# Designing a minibinder for a PRC-barrel protein

The target is a PRC-barrel domain-containing protein from Hymenobacter.

Target sequence: MPEYKDLAVGEAVYYPFEKAVGLIYETYTFVDGPDHRPGVSLLLSDGRNVGGFNAEEADLYLVPLGDTGLRYEFADVGQLASDYRRGVFAEAFHNAHVLHLSRTLASAPQR

Starting binder, 73 residues: MEYEEQIFYIPAYKNAEEALSEYFKYVEKELNKRGNYKVEFDIESIELVPDPESGSGKLVQLVRARVYVIELR

Here is the predicted structure of the unmutated complex.
């Protein structure tokens, strides 16, 4: 089995680059001869498909909402989009954004 | 039998069954470092789709497969 951080289908994440909550709707293995790598596919709550992230990119660019203390389960993309518009993710979104900023500031060399 | 559905993306010019056969021989070898297993699969569907990791819109095969991991004695 491939080794990478486990993001599962149905897991909600924060994508800081888009400042948006999204859903892992698919996990996959990309197979090209001897090359094979795990990846995940992300759909934002507004319906945009931002494409696939191999495991290394997912680790760098996605913040699982479990890291913010919120665990979200949903039945389908429509529920995700509706819950996003209702503000269900407001606290998780804030916590994920703060966590992202804290990582960025901690790595800054100096002013 | 018990199986796990798995998703693969494979270049459009390759034979999907051959590519997955090679992949699962690798997986089987890895599993057998710590056990005695046979890995089999069957393909449920193949669909040409845009590459999910590329912005170019290059087509790849989206393959859904049932994967069986069978413990041997």
């Amino acid at each position: 089995m491939p080794e990478y951080k486990d993001l599962a289908v149905g897991e909600a994440v924060y994508y800081p680059f888009e400042k948006a909550v999204g859903l892992i709707y698919e996990t996959y293995t990309f197979v090209d001869g001897p090359d094979h790598r795990p990846g995940v596919s992300l759909l934002l709550s507004d319906g945009r498909n931002v494409g696939g992230f191999n495991a290394e990119e997912a680790d760098l660019y996605l913040v699982p909402l479990g890291d913010t203390g919120l665990r979200y389960e949903f039945a389908d993309v429509g529920q995700l989009a509706s819950d996003y518009r209702r503000g269900v993710f407001a606290e998780a979104f804030h916590n994920a954004h703060v966590l992202h900023l804290s990582r960025t500031l901690a790595s800054a060399p100096q002013r | 039998m018990e199986y796990e559905e798995q998703i693969f993306y494979i270049p459009a010019y390759k034979n999907a069954e051959e590519a997955l056969s090679e992949y699962f021989k690798y997986v089987e070898k890895e599993l057998n470092k710590r056990g005695n297993y046979k890995v089999e699969f069957d393909i449920e569907s193949i669909e040409l789709v845009p590459d999910p990791e590329s912005g170019s819109g290059k087509l790849v095969q989206l393959v859904r497969a049932r994967v069986y991991v069978i413990e041997l004695r």

All structures and outcomes here are computed, and none has been checked by experiment.

## The first strand and its neighbors

Round 1 introduces Phe8Trp, Tyr9Asp, Tyr13Asp and Tyr23Phe into the starting binder, and the set is predicted to be strongly unfavorable for binding. No reliable complex emerges. In the starting design, Tyr9 pairs its backbone with target Thr29 and Val31, lies against target Tyr28 and Phe30, and hydrogen-bonds to target Glu26. Aspartate removes the ring and brings negative charge toward that glutamate, a plausible cause among four changes.

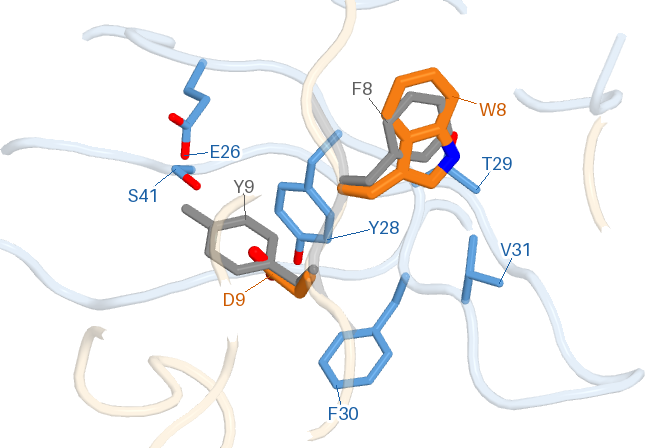
Tyr9Asp and Phe8Trp, overlaid on the earlier pose near target Glu26 and Tyr28 to Val31, with old side chains gray, new ones orange and target residues blue. Here and below, any dashes link polar atoms that lie close in one sampled model; the text goes by what most predictions agree on, which may be fewer bonds.

Round 2 tries Lys14Tyr, Asn15Lys, Tyr26Trp and Leu62Lys: a probable improvement. Binder position 14 trades a salt bridge with target Asp32 for hydrogen bonds and packing with both Asp32 and Gly33. On the binder's third strand, Lys62 forms a salt bridge with target Glu26, which leucine only grazed. Trp26 keeps the contact with target His36, and Lys15 has no lasting partner. Positions 14 and 62 likely explain the gain, and this design becomes the current lead.

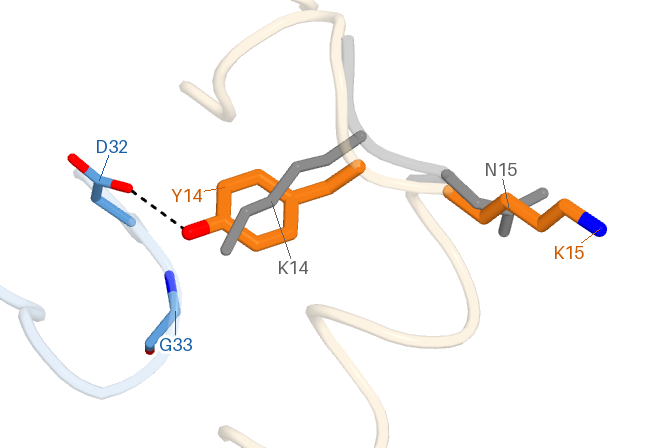
Lys14Tyr and Asn15Lys, with target Asp32 and Gly33.

With Glu4Leu, Ala19Leu, Tyr23Phe and Glu53Ser in round 3, the modeled binder appears to bind about as tightly. In the binder's first helix, Leu19 reaches target Val31 and Gly33, while Phe23 keeps target Val31 and His36 but loses Thr29. Ser53 gives up a hydrogen bond to target Tyr28 and a salt bridge with target Arg37. Gains and losses may cancel, and the lead is unchanged.

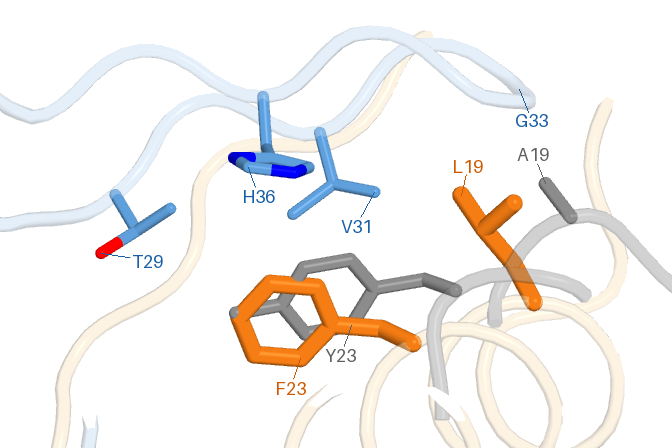
Tyr23Phe and Ala19Leu, with target Thr29, Val31, Gly33 and His36.

In round 4, modeling suggests that upon Ile7Gln, Tyr9His, Ile10Met and Pro52Ser the binder loses affinity. The strand pairing survives, but the smaller His9 loses target Glu26 and Phe30. Ser52 bonds to the backbone of target Asn49 and Gly51 instead of Gly52, and its neighbors shed contacts. Backbone pairing alone seems insufficient to preserve the fit.

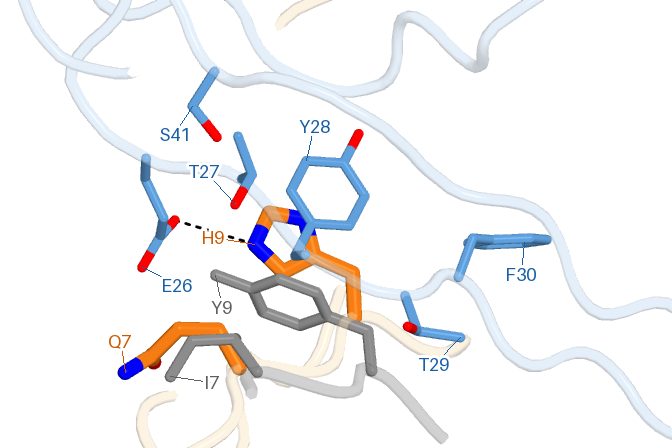
Tyr9His and Ile7Gln, with target Glu26 to Phe30.

Round 5 introduces Gln6His, Phe8Val and Phe24Leu, and binding is predicted to improve. His6 and Leu24 both meet target Met1, where their predecessors had no lasting contact. Val8 keeps target Val31 while losing Thr29, and its branched side chain generally suits a strand. Either effect could contribute, and all three substitutions enter the current lead.

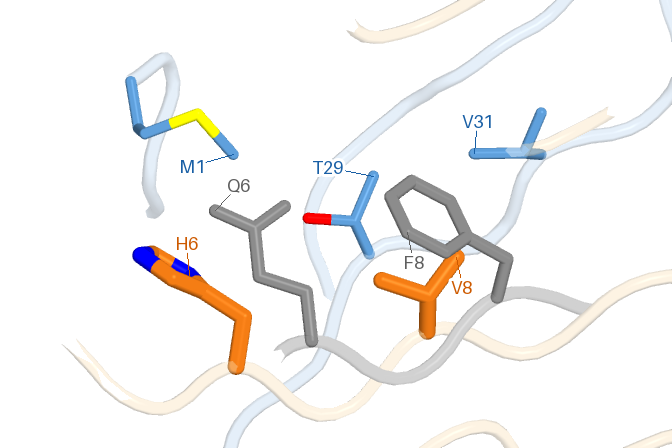
Phe8Val and Gln6His, with target Met1, Thr29 and Val31.

With Tyr9Phe, Tyr23Ser, Glu47Leu and Lys62Asn in round 6, the binder is expected to bind far less tightly. No trustworthy pose remains. Binder positions 9 and 62 lose the hydroxyl and the charge that engaged target Glu26, and serine is too small to replace the packing of Tyr23. Any of these could be responsible.

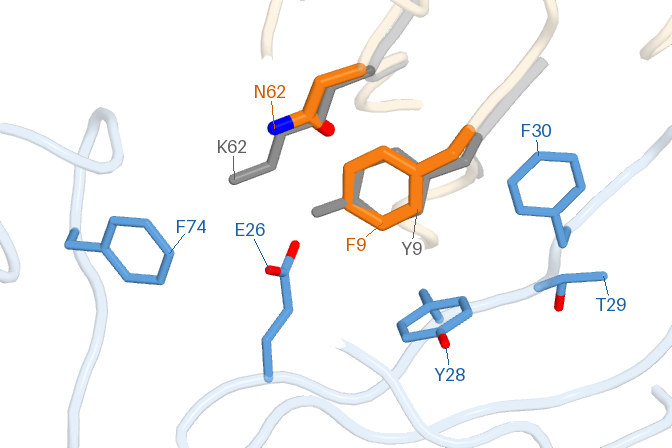
Tyr9Phe and Lys62Asn, overlaid on the earlier pose near target Glu26, Tyr28, Thr29 and Phe30.

Round 7 combines Ile7Tyr, Tyr9Phe, Ile10Val and Glu53Gly, which is predicted to be highly unfavorable. The complex cannot be modeled with confidence. The hydroxyl at binder position 9 is again missing, a bulky ring replaces Ile7 where it met target Glu26 and Tyr28, and glycine removes the side chain that bonded to Tyr28. The damage may center on this patch.

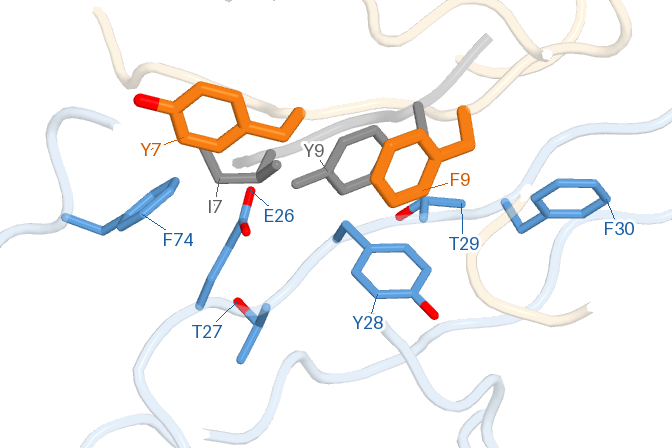
Tyr9Phe and Ile7Tyr, with target Glu26 to Phe30.

## The loops and the third strand

Round 8 tries Tyr14Lys, Lys15Asn, Trp26Tyr and Lys62Leu: a probable large impairment. This reverses round 2. Lys14 recovers its salt bridge with target Asp32 but loses Gly33, Tyr26 lacks the tryptophan's contact with target Pro2, and Leu62 only brushes target Glu26. The result supports those earlier substitutions as a group, without singling one out.

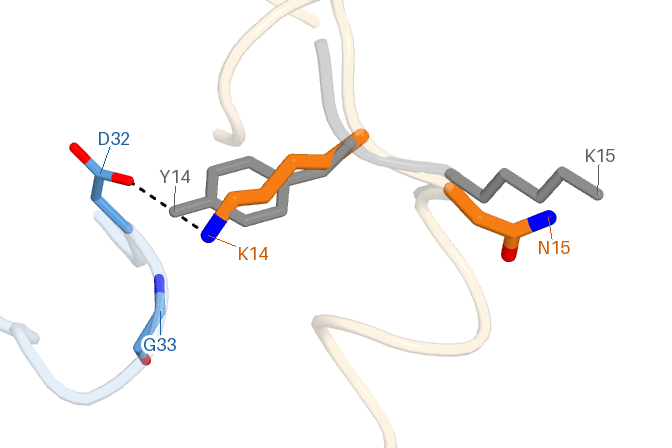
Tyr14Lys and Lys15Asn, with target Asp32 and Gly33.

With Glu5Arg, Tyr23Leu, Pro52Ala and Arg64Gln in round 9, the binder appears far weaker in the prediction. There is no dependable pose to inspect. In the lead, Tyr23 spans target Met1, Thr29, Val31 and His36, a surface leucine may cover poorly. Pro52 and Arg64 hydrogen-bond to the target backbone at Gly52 and Phe74, respectively, so a looser loop or a shorter side chain could also matter.

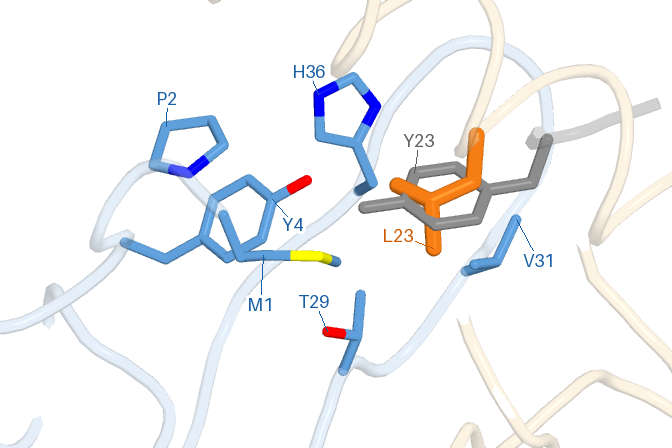
Tyr23Leu, with target Met1, Pro2, Thr29, Val31 and His36.

For round 10, modeling suggests a large loss of affinity upon Ala19Lys, Asp51Ala, Val60Ala and Arg64Phe. Phe64 has no side-chain donor and loses the bond to the backbone of target Phe74. Ala51 still meets target Phe30, but Ala60 hardly reaches it, and binder Tyr14 and Glu53 each lose a packing contact. Several small losses may add up.

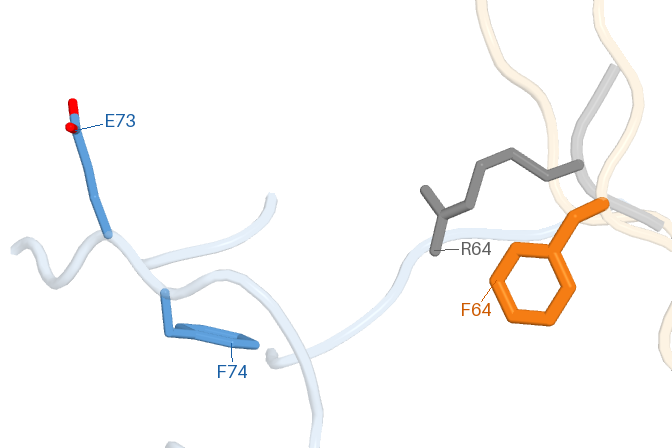
Arg64Phe, with target Glu73 and Phe74.

If His6Met, Tyr9Met and Tyr14His are introduced, as in round 11, binding is predicted to weaken sharply. Met9 preserves the backbone pairing and the packing on target Tyr28 and Phe30, but loses Glu26. His14 bonds to target Asp32 without reaching Gly33, and Met6 leaves target Met1. The two tyrosines seem valuable for combining broad packing with a polar tip.

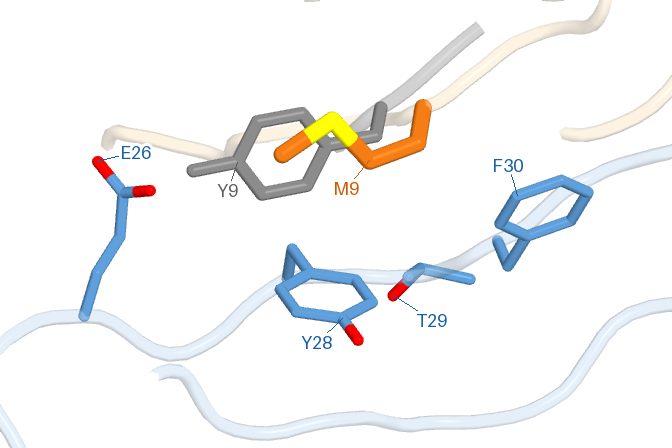
Tyr9Met, with target Glu26, Tyr28, Thr29 and Phe30.

With Tyr9Gly, Tyr14Gly, Glu47His and Glu53Met in round 12, the binder is expected to bind much less tightly. The model finds no convincing complex. Glycine strips away both rings and probably loosens the backbone, while methionine is a poor substitute for the hydrogen bond from Glu53 to target Tyr28.

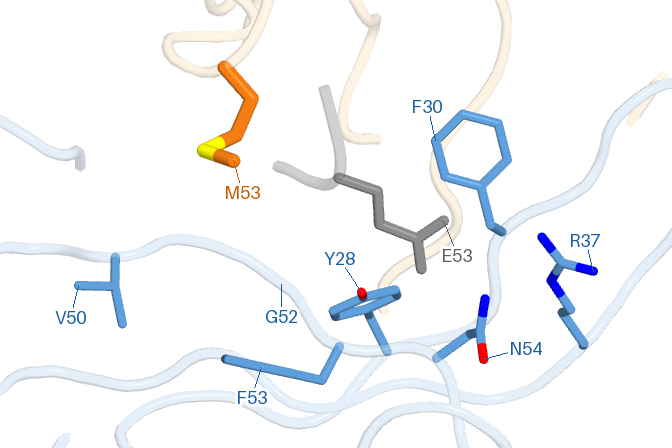
Glu53Met, overlaid on the earlier pose near target Tyr28, Arg37, Gly52 and Asn54.

## The paired strands and the rim

Round 13 brings Glu5Asn, Val8Glu, Tyr9Phe and Pro52Thr, a set predicted to be very unfavorable. The pose is again unreliable. Glu8 would place a charge against hydrophobic target Val31, and the binder's loop loses its proline. Every variant with Tyr9Phe has fared this way, which implicates the hydroxyl, although that substitution never appears alone.

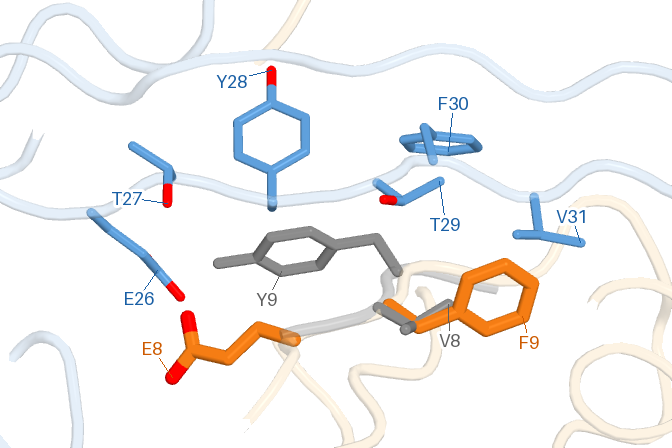
Tyr9Phe and Val8Glu, overlaid on the earlier pose near target Glu26 to Val31.

Round 14 tries Glu5Arg, His6Tyr and Arg64His: probably no net change. Arg5 removes a like-charge approach to target Glu73 but scarcely touches it, Tyr6 keeps target Met1, and His64 loses the bond to target Phe74. That bond is apparently dispensable or offset here. The lead stays.

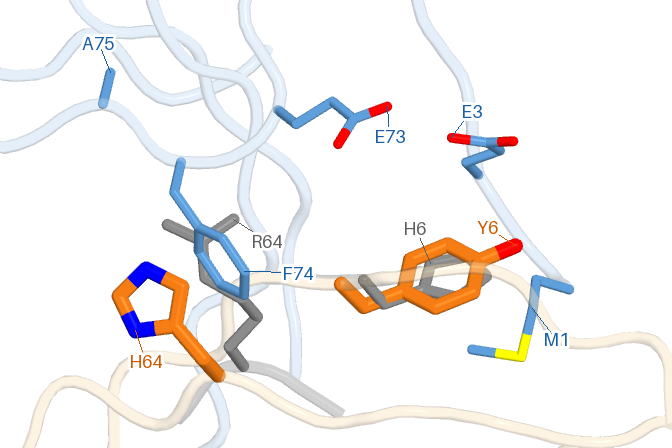
His6Tyr and Arg64His, with target Met1, Glu73 and Phe74.

With Glu5Ile, Asp51Asn and Val67Lys in round 15, the modeled binder appears to bind less tightly. Ile5 and Lys67 make no lasting contact, Asn51 still lies against target Phe30, and binder Tyr23 even gains a hydrogen bond to target Thr29. The contacts do not explain the loss.

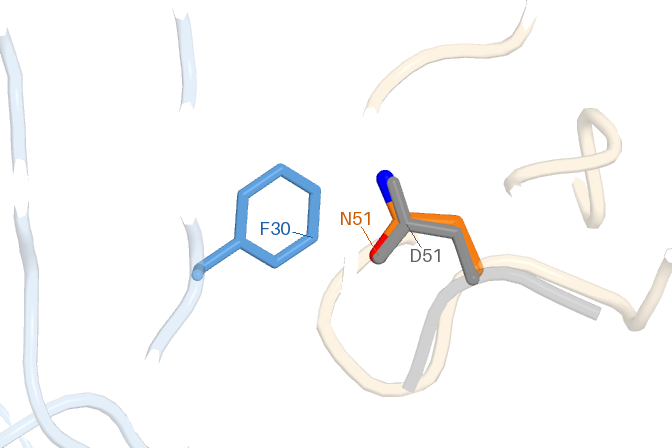
Asp51Asn, with target Phe30.

In round 16, modeling suggests that the binder gains affinity upon Tyr13Lys, Ser21Thr, Gly55Ser and Lys62His. His62 replaces the salt bridge to target Glu26 with a hydrogen bond. Lys13 only skims target Asp32, as tyrosine did, and Thr21 and Ser55 have no lasting partner. These contacts leave the gain largely unexplained, and all four substitutions enter the lead.

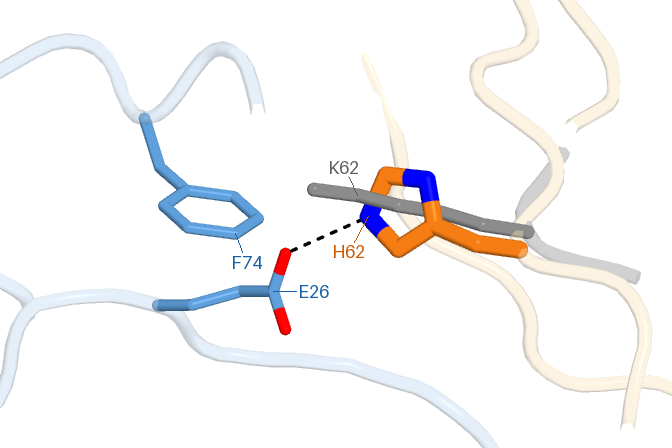
Lys62His, with target Glu26 and Phe74.

## The interface as a whole

The best design accumulates rounds 2, 5 and 16. Its modeled interface is confident, and it is predicted to bind far better than the starting binder.

Final binder: MEYEEHIVYIPAKYKAEEALTEYLKWVEKELNKRGNYKVEFDIESIELVPDPESSSGKLVQHVRARVYVIELR

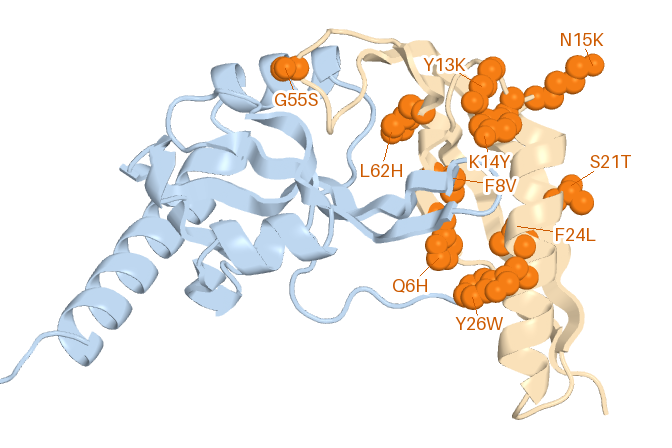
The final complex, with the target pale blue, the binder pale orange and side chains that differ from the start as orange spheres.

The predictions favor a binder strand that pairs with target Thr29 and Val31 through positions 7 and 9. Its side chains are hydrophobic at 7 and 8, with tyrosine at 9 to cover target Tyr28 and Phe30 and bond to Glu26. A second donor for Glu26, histidine or lysine at binder position 62, is also favored, as is Tyr14 against target Asp32 and Gly33.

In the binder's helix, the predictions favor aromatic rings at 23 and 26 beside target His36. The binder loop of Asp51, Pro52 and Glu53 meets target Phe30, Gly52, Tyr28 and Arg37, although serine at 53 is tolerated in one combination. Binder position 64 seems to suit arginine or histidine near target Phe74.

The predictions argue against replacing Tyr9, shrinking Tyr14, removing the ring at 23, changing Asp51 or Pro52, or placing a charge at 8. Because the substitutions always come in groups, each of these preferences remains an inference.